Student: The target is an excinuclease from Paenibacillaceae, possibly just one domain of it. Its site is mostly beta strands and loops, with a little helix, and the binder is an antibody Fv.

Target sequence: MNTRYRITRNADGNHPDQVMSVDEYKSYFGTQPDFEYTKEYSFRSAETTMTIQGDFFLWHVGEATIPFRYYEGDLYVAVSHEIIFQKMIEIAEHFDAQYIEG

Starting design: VH: EVQLVQSGAEVKKPGESLKISCKGSGYKFALYFIGWVRQMPGKGLEWMGIINPEQSNARYSPSFQGQVTISADKSITTAYLQWSSLKASDTAMYYCARIVMLAIFFALDLWGQGTLVTVSS VL: DIVMTQTPLSSPVTLGQPASISCRSSQSLSEFLGKSGVSWLQQRPGQPPRLLIYESSFRASGVPDRFSGSGAGTDFTLKISRVEAEDVGVYYCMQTDSGPPTFGGGTKVEIK

Co-folded model of the target and the binder:
């Protein structure tokens, strides 16, 4: 159950007109009180925390923060727990999208 | 297929420069970091450093700071490890590995085949 | 830097019998959702390392369920429930919790 997934409407690469914009995700997540949008996210790395610039939708669940990263039309999440997997499915179903390892 | 393919074995003399490569394919290169790991003959694994190819920023283990340069060219999905002046003690196998970020930890989920560097007079 | 101390250094095992490899960190590692930043790598003879276990107990894709990881704090264990011929190699623990990642010294598993 622990892998990176992407939520996508263009799983086979043949549907570029169905690709989601970052603004479409912002509109949805803006209605979700447990999500926060940010332009950067910090990971622990080899030497220090490494900050990544990008489009991140942070899911706050208890004391945990789970980043969903938008990149080129897709939303990426590392699934390390069943609750994250279920949240990913919920988001994919909302957008009538697929989720695939990626 | 998802893979990291490293450049071929090198035989060099002390004082020479060298740049070895690690090409990723089958995945979105900019979404992962690349780490470099040294293994001296008959020895264990040593962490050298990491690069975020999207931003071309690198971090080094203290033992390797100033000894090597880690770089990447995301347009050709390739990371590099280079020396300006090789020493005999640089003789080792060098691995690149793809790094997946997992909330607050990371893992090296894909490894290159290794590049053997031999430095002798 | 966090020192990862592996024991044993060598583990000769009869085919079909279990093997257990221990890794101890020089300081307590953080815990997130019940998991720690410890990976286990396998290096078969003449091959690159391969990820077996990450976050102390998750199996990587394609890793048989005879491999399991456990532990918290300073003590971490990799278990092979029934050793097969293909399991010969050197196993390394690795922490990704704090500072530069660091590896254990390795444990050689061999068939006796």
């Amino acid at each position: 159950m622990n892998t990176r997934y992407r939520i996508t409407r263009n799983a086979d690469g043949n549907h570029p007109d169905q690709v989601m914009s970052v603004d479409e995700y912002k509109s949805y997540f803006g209605t979700q009180p447990d999500f926060e949008y940010t332009k950067e996210y910090s990971f622990r790395s080899a030497e220090t925390t490494m900050t990544i610039q990008g489009d991140f939708f942070l899911w706050h669940v208890g004391e945990a923060t789970i980043p969903f990263r938008y990149y080129e039309g897709d939303l990426y999440v590392a699934v390390s727990h069943e609750i994250i997997f279920q949240k990913m499915i919920e988001i994919a179903e909302h957008f009538d999208a697929q989720y695939i390892e990626g | 297929e998802v893979q990291l393919v490293q450049s071929g074995a090198e035989v060099k003399k002390p004082g020479e420069s060298l740049k070895i490569s690690c090409k990723g394919s089958g995945y979105k290169f900019a979404l992962y970091f690349i780490g470099w790991v040294r293994q001296m003959p008959g020895k264990g694994l040593e962490w050298m450093g990491i690069i975020n190819p999207e931003q071309s920023n690198a971090r080094y283990s203290p033992s390797f700071q100033g000894q090597v340069t880690i770089s990447a060219d995301k347009s050709i999905t390739t990371a590099y490890l280079q020396w300006s002046s090789l020493k005999a003690s640089d003789t080792a196998m060098y691995y690149c590995a793809r790094i997946v970020m997992l909330a607050i930890f990371f893992a090296l989920d894909l490894w290159g085949q290794g590049t053997l560097v031999t430095v002798s007079s | 830097d966090i020192v990862m101390t592996q024991t044993p250094l060598s583990s000769p095992v009869t085919l079909g019998q279990p093997a257990s490899i221990s890794c101890r960190s020089s300081q307590s590692l953080s815990e997130f959702l019940g998991k720690s930043g410890v990976s286990w790598l396998q290096q078969r003879p003449g091959q690159p390392p391969r990820l077996l276990i990450y976050e102390s107990s998750f199996r990587a894709s394609g890793v048989p369920d005879r491999f399991s990881g456990s532990g918290a704090g300073t003590d971490f264990t990799l278990k092979i429930s029934r050793v097969e011929a293909e399991d010969v190699g050197v196993y390394y623990c690795m922490q990704t919790d704090s500072g530069p990642p660091t590896f254990g010294g390795g444990t050689k598993v061999e068939i006796k």

How should I read the variants?

Tutor: All structures and binding effects here come from computation, and none is measured. HC and LC mark the binder's heavy and light chains, and numbering runs sequentially along each chain.

Student: What does HC Tyr32Ile + HC Phe33Trp do?

Tutor: It scores far below the start. In CDR-H1, HC Tyr32 rests against target Arg4, and HC Phe33 against target Met50 and Ile52. The variant cannot be placed reliably on the target, so its contacts offer no explanation.

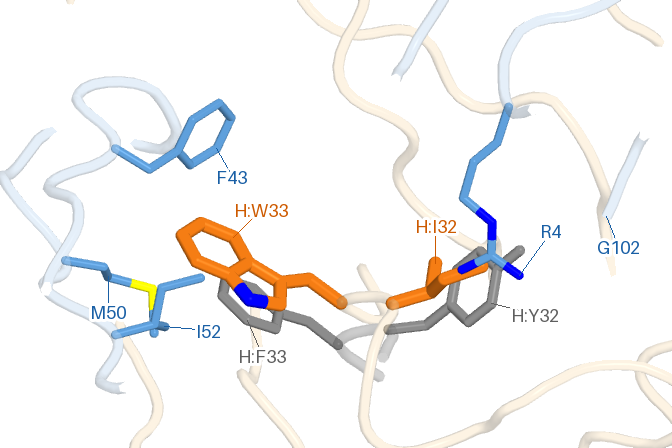
HC Tyr32Ile + HC Phe33Trp, with old side chains gray, new ones orange, and target residues including Arg4, Phe43, Met50 and Ile52 blue. Here and below, any dashes link polar atoms that lie close in one sampled model; some don't hold up in repeat predictions, and the text doesn't count them.

Student: And HC Val100Ile, in CDR-H3?

Tutor: It is predicted to bind worse than the start. The valine only grazes target Arg4. With isoleucine the binding geometry is uncertain, leaving the cost of the extra carbon unexplained.

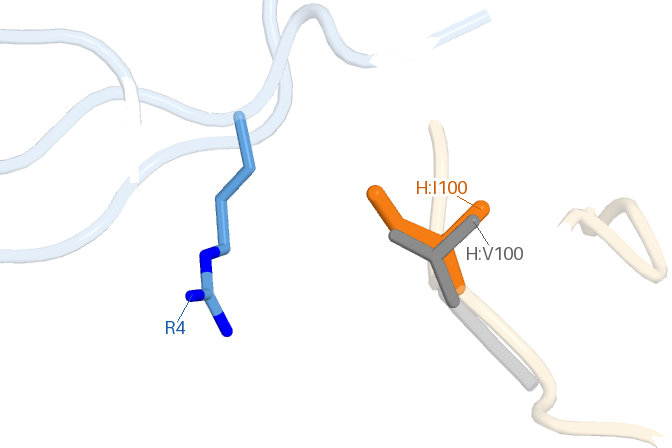
HC Val100Ile beside target Arg4.

Student: What about HC Met101Pro + LC Phe32Ile?

Tutor: This pair is predicted to bind far better and becomes the best design so far. The proline keeps methionine's contact with target Phe43 and adds Ile52. In CDR-L1, isoleucine retains target Ala64 but gives up Ile66. HC Leu31, Ile99 and Leu102 gain contacts with target Arg4, Phe43 and Pro67, respectively. Proline restricts the backbone and may hold CDR-H3 in a suitable shape, though the two mutations' effects cannot be separated.

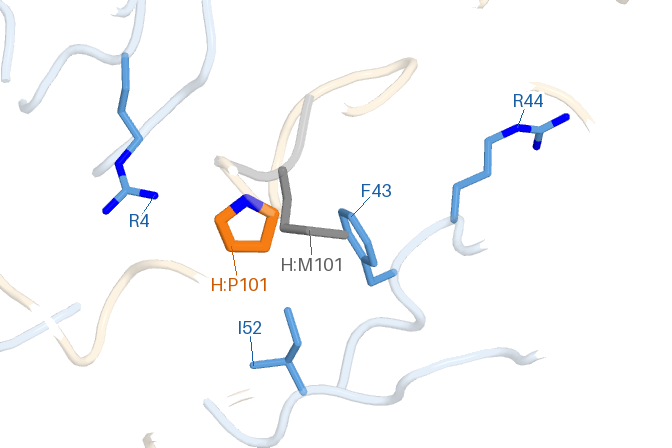
HC Met101Pro with target Arg4, Phe43, Arg44 and Ile52.

Student: How does HC Val100Thr + HC Leu102Pro fare?

Tutor: It is predicted to be deleterious and is dropped. HC Val100 now lies against target Arg4, whereas threonine finds no lasting contact. HC Leu102 covers target Pro67, Arg69 and Tyr76, but proline merely brushes Tyr41, Pro67 and Ala78. Nearby packing on target Phe43 and Ile52 thins too, suggesting a wider disturbance of CDR-H3.

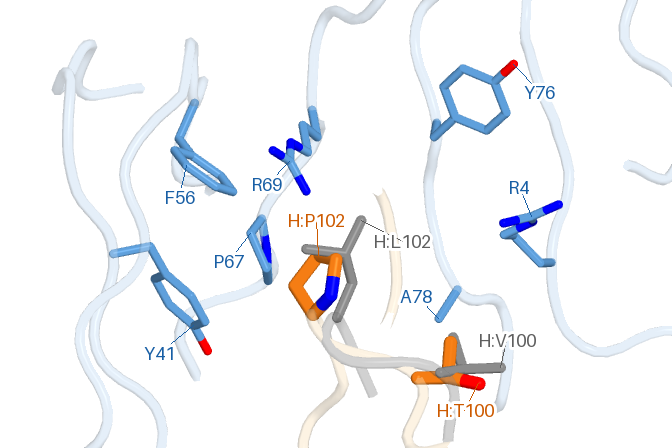
HC Val100Thr + HC Leu102Pro near target Arg4, Pro67, Arg69 and Tyr76.

Student: What happens with LC Phe58Asn?

Tutor: It is predicted to be beneficial and is carried forward. This CDR-L2 phenylalanine leans on target Thr3 and Ser80, while asparagine hydrogen bonds to the Ser80 backbone. A small amide probably suits these polar loop residues better than a hydrophobic ring.

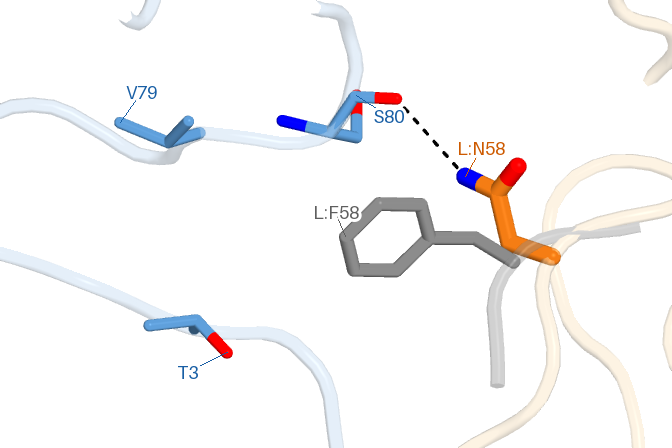
LC Phe58Asn beside target Thr3, Val79 and Ser80.

Student: And HC Tyr32Gln + HC Leu102Ile?

Tutor: That scores far below the best design so far. Glutamine hardly reaches target Arg4, where tyrosine packs, and HC Leu31 loses its hold on that arginine too. Isoleucine keeps target Pro67 but loses Arg69 and Tyr76. Either mutation could be responsible, and gains such as a salt bridge from HC Lys28 to target Glu72 apparently cannot compensate.

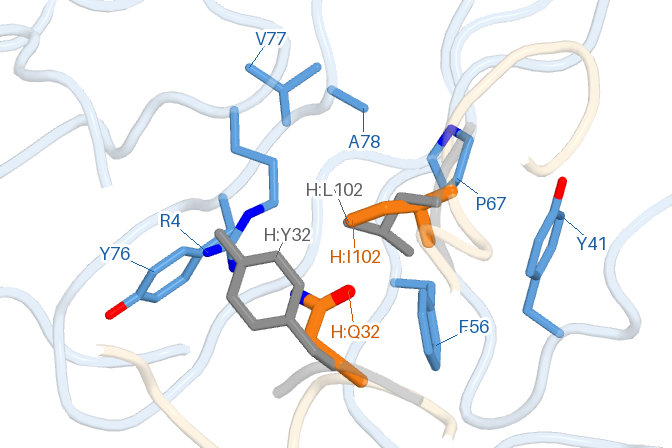
HC Tyr32Gln + HC Leu102Ile with target Arg4, Pro67 and Tyr76.

Student: What comes of HC Leu31Met + HC Ala103Leu?

Tutor: The pair is predicted to be neutral and is not kept. Methionine preserves leucine's contacts with target Arg4, Tyr71 and Tyr76 and adds Arg69. HC Leu103 settles against target Ala78, which alanine only skims. Packing lost elsewhere, on target Arg4 and Asn2, may offset these gains.

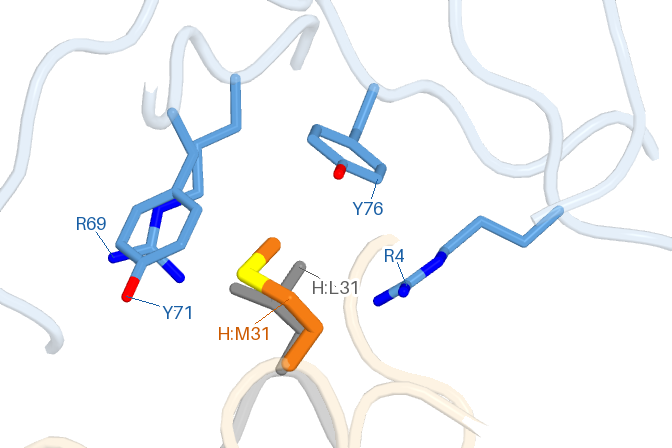
HC Leu31Met among target Arg4, Arg69, Tyr71 and Tyr76.

Student: How about HC Leu102Val + LC Asp97Glu?

Tutor: It is predicted to be harmful. Valine reaches target Pro67 but not Arg69 or Tyr76, and the salt bridge from HC Glu54 to target Arg69 disappears. In CDR-L3, glutamate loses aspartate's faint contact with target Arg44 and Ser45. Proline, isoleucine and valine all shrink the footprint of HC 102, so leucine's shape probably matters, although each comes with another mutation.

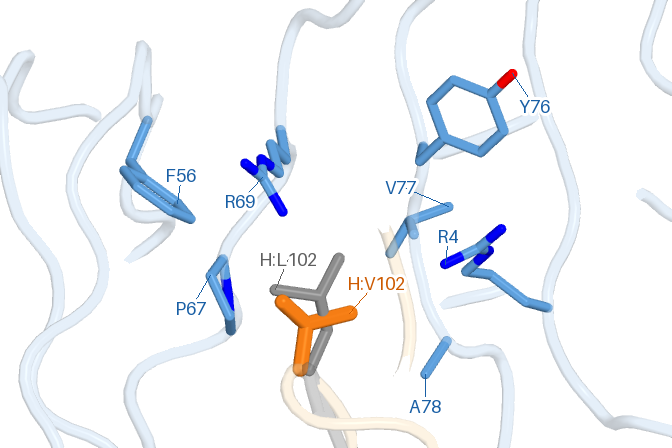
HC Leu102Val facing target Pro67, Arg69 and Tyr76.

Student: What does HC Arg98Phe + HC Val100Glu do?

Tutor: It scores above the best design so far and replaces it. Where valine simply rests on target Arg4, glutamate forms a salt bridge with it and also meets Ala78. Neither residue at HC 98 contacts the target consistently. HC Lys28 trades its hydrogen bond to target Tyr76 for packing on Tyr71 and a salt bridge with Glu72. Charge pairing is a plausible cause, but HC Phe98 could contribute indirectly.

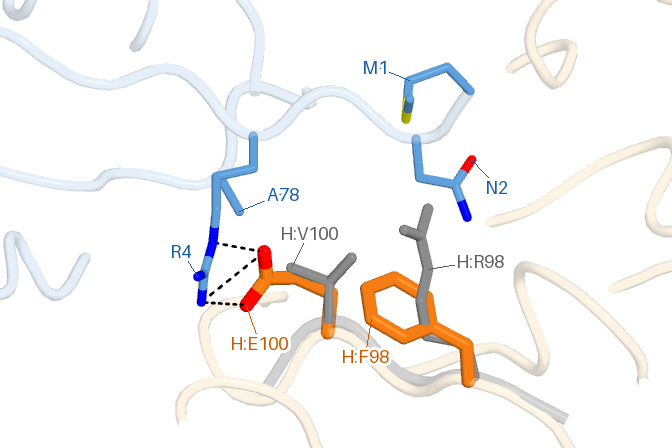
HC Arg98Phe + HC Val100Glu with target Met1, Asn2, Arg4 and Ala78.

Student: And HC Phe33Lys + LC Glu55Tyr?

Tutor: This variant is predicted to bind far worse. HC Phe33 spans a hydrophobic patch of target Phe43, Met50 and Ile52, of which lysine retains only Phe43. In CDR-L2, tyrosine replaces glutamate's hydrogen bond to target Ser80 with packing. Putting a charge on the greasy patch is probably costly, and the lost bond may add to that.

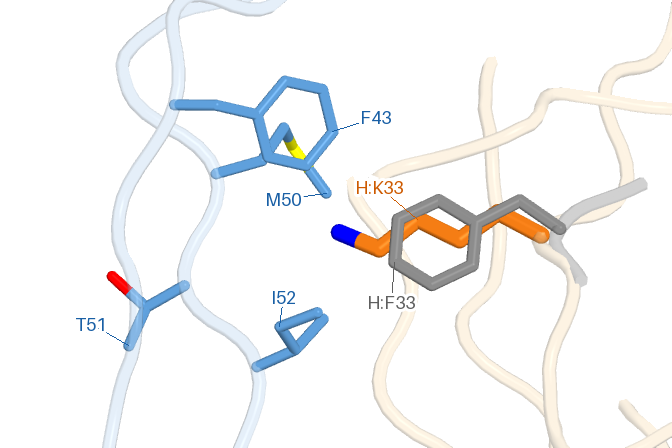
HC Phe33Lys against target Phe43, Met50 and Ile52.

Student: What about HC Asp109Leu + LC Gly99Val?

Tutor: It scores about level with the best design so far, which stands. HC Asp109 hydrogen bonds to target Asn2, while leucine just brushes Met1. LC Gly99 shares a backbone hydrogen bond with target Ala46, while valine lies against Ala46 and Glu47. New contacts seem to balance the lost bonds.

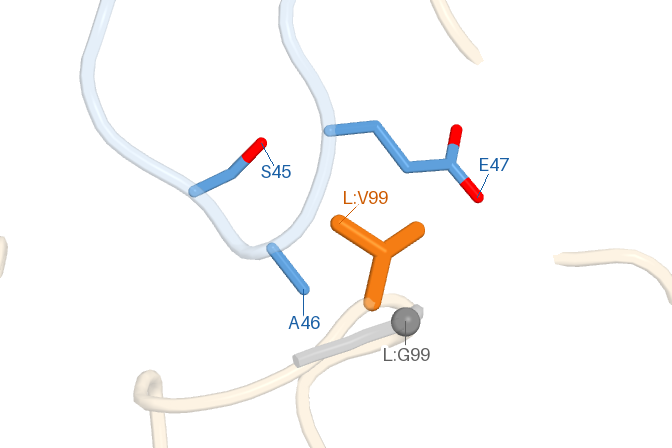
LC Gly99Val beside target Ser45, Ala46 and Glu47.

Student: How does HC Asn57Asp fare, in CDR-H2?

Tutor: It is predicted to be harmless, though it is not adopted. Asparagine skims target Met50 and Thr51, and aspartate sits more firmly on Met50. Its neighbours gain hydrogen bonds to the target backbone, but HC Glu54 loses its salt bridge with target Arg69, perhaps cancelling the benefit.

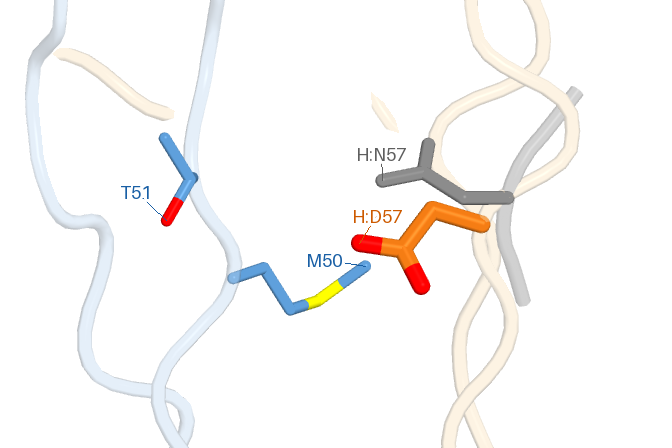
HC Asn57Asp near target Met50 and Thr51.

Student: And HC Gln55Thr + HC Glu100Asp?

Tutor: Predicted binding is about the same, so the design stays as it is. Aspartate keeps the salt bridge with target Arg4 but not the contact with Ala78. Threonine gives up glutamine's contacts with target Ile52 and Gln53. Those contacts appear dispensable here, and the shorter acid seems adequate.

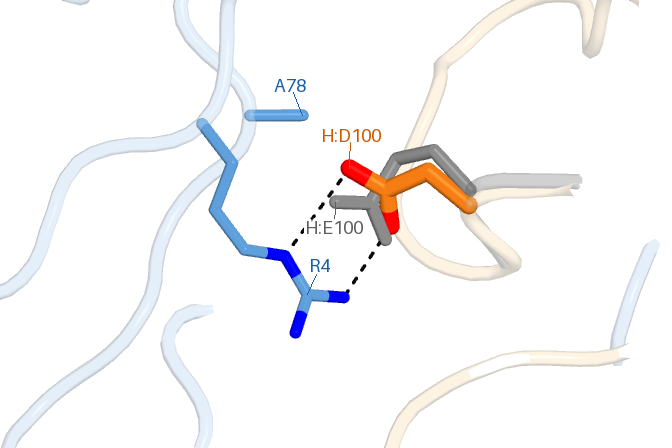
HC Glu100Asp with target Arg4 and Ala78.

Student: What happens with HC Glu100Leu?

Tutor: It scores below the best design so far. Leucine touches both target Arg4 and Ala78 but cannot form the salt bridge. HC Glu54 and Asp109 also lose their bonds to target Arg69 and Asn2, respectively. As a single mutation, this supports the inference that HC 100 benefits from negative charge beyond mere packing.

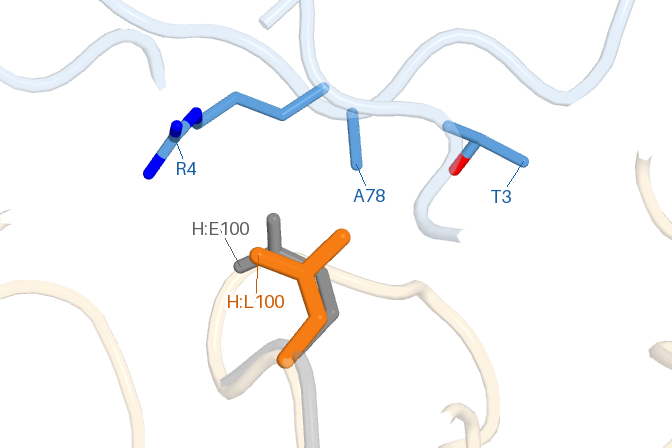
HC Glu100Leu with target Thr3, Arg4 and Ala78.

Student: How about HC Arg59Asn + HC Ile99Tyr?

Tutor: The combination is predicted to be deleterious. Asparagine stays against target Met50 but lacks arginine's hydrogen bond to Thr48. Tyrosine meets target Phe43 as isoleucine does, yet HC Pro101 shifts from that ring to target Ile52, and HC Asp109 lets go of target Asn2. The missing bonds or crowding by tyrosine could be responsible.

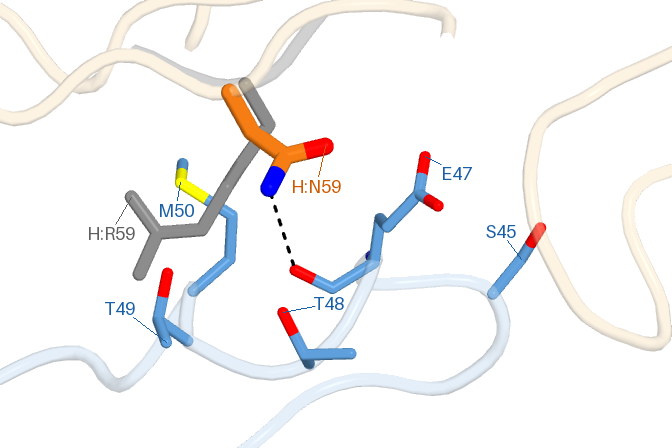
HC Arg59Asn near target Glu47, Thr48 and Met50.

Student: What does HC Phe106Ile do?

Tutor: It is predicted to be neutral and is not kept. Both side chains contact target Phe43 from CDR-H3, with some rearrangement around them, so an aromatic ring seems unnecessary here.

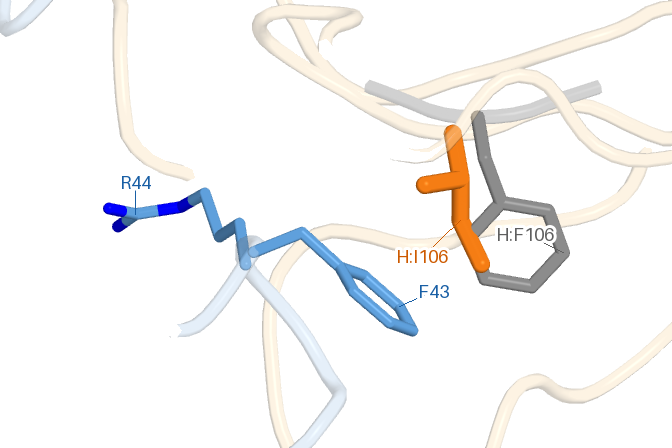
HC Phe106Ile beside target Phe43 and Arg44.

Student: And HC Asp109Met + LC Asn58Thr?

Tutor: It scores on a par with the best design so far, which is retained. Methionine loses aspartate's hydrogen bond to target Asn2 and only grazes Thr3. Threonine loses asparagine's bond to the target Ser80 backbone, keeping a faint touch. The contacts do not explain the tolerance, but it hints that LC Phe58Asn may owe part of its predicted benefit to removing the ring.

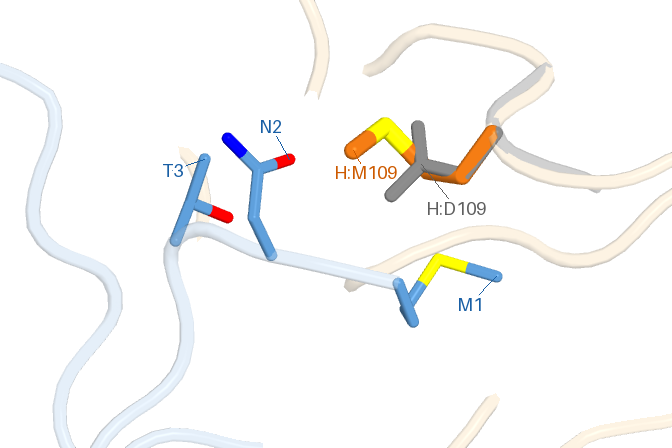
HC Asp109Met near target Met1, Asn2 and Thr3.

Student: Which design comes out best overall?

Tutor: The one carrying HC Arg98Phe + HC Val100Glu + HC Met101Pro + LC Phe32Ile + LC Phe58Asn. It is predicted to bind far better than the start, and its interface is modelled with confidence.

Its sequence: VH: EVQLVQSGAEVKKPGESLKISCKGSGYKFALYFIGWVRQMPGKGLEWMGIINPEQSNARYSPSFQGQVTISADKSITTAYLQWSSLKASDTAMYYCAFIEPLAIFFALDLWGQGTLVTVSS VL: DIVMTQTPLSSPVTLGQPASISCRSSQSLSEILGKSGVSWLQQRPGQPPRLLIYESSNRASGVPDRFSGSGAGTDFTLKISRVEAEDVGVYYCMQTDSGPPTFGGGTKVEIK

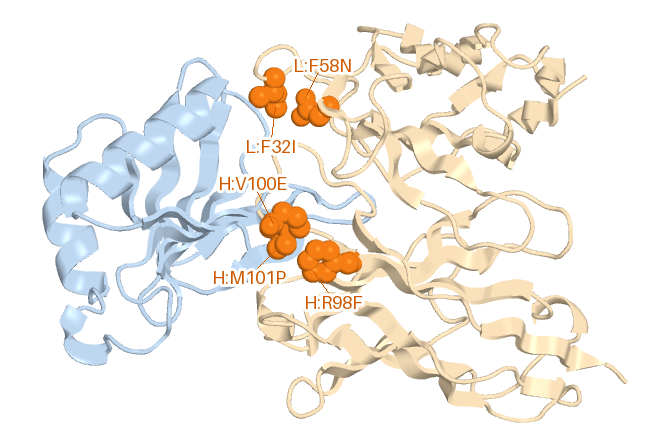
The whole final complex, with the target pale blue, the binder pale orange and side chains that differ from the start as orange spheres.

Student: So what does this target want from a binder?

Tutor: The predictions favor hydrophobic cover for target Phe43, Met50 and Ile52, supplied by HC Phe33 with HC Ile99, Pro101 and either phenylalanine or isoleucine at HC 106. The largest gain comes with HC Pro101 and LC Ile32 together. Around target Arg4 they favor an acid at HC 100 and tyrosine at HC 32, with HC Leu102 reaching across target Pro67, Arg69 and Tyr76. Beside target Ser80, they prefer a small polar residue at LC 58.

HC 31, 55, 57, 103 and 109 look tolerant of the replacements tried. The predictions argue against isoleucine or leucine at HC 100 and phenylalanine at LC 58. Less certainly, because the evidence comes from paired mutations, they discourage lysine or tryptophan at HC 33, proline or beta-branched residues at HC 102, replacing HC Tyr32, and combining HC Asn59 with HC Tyr99.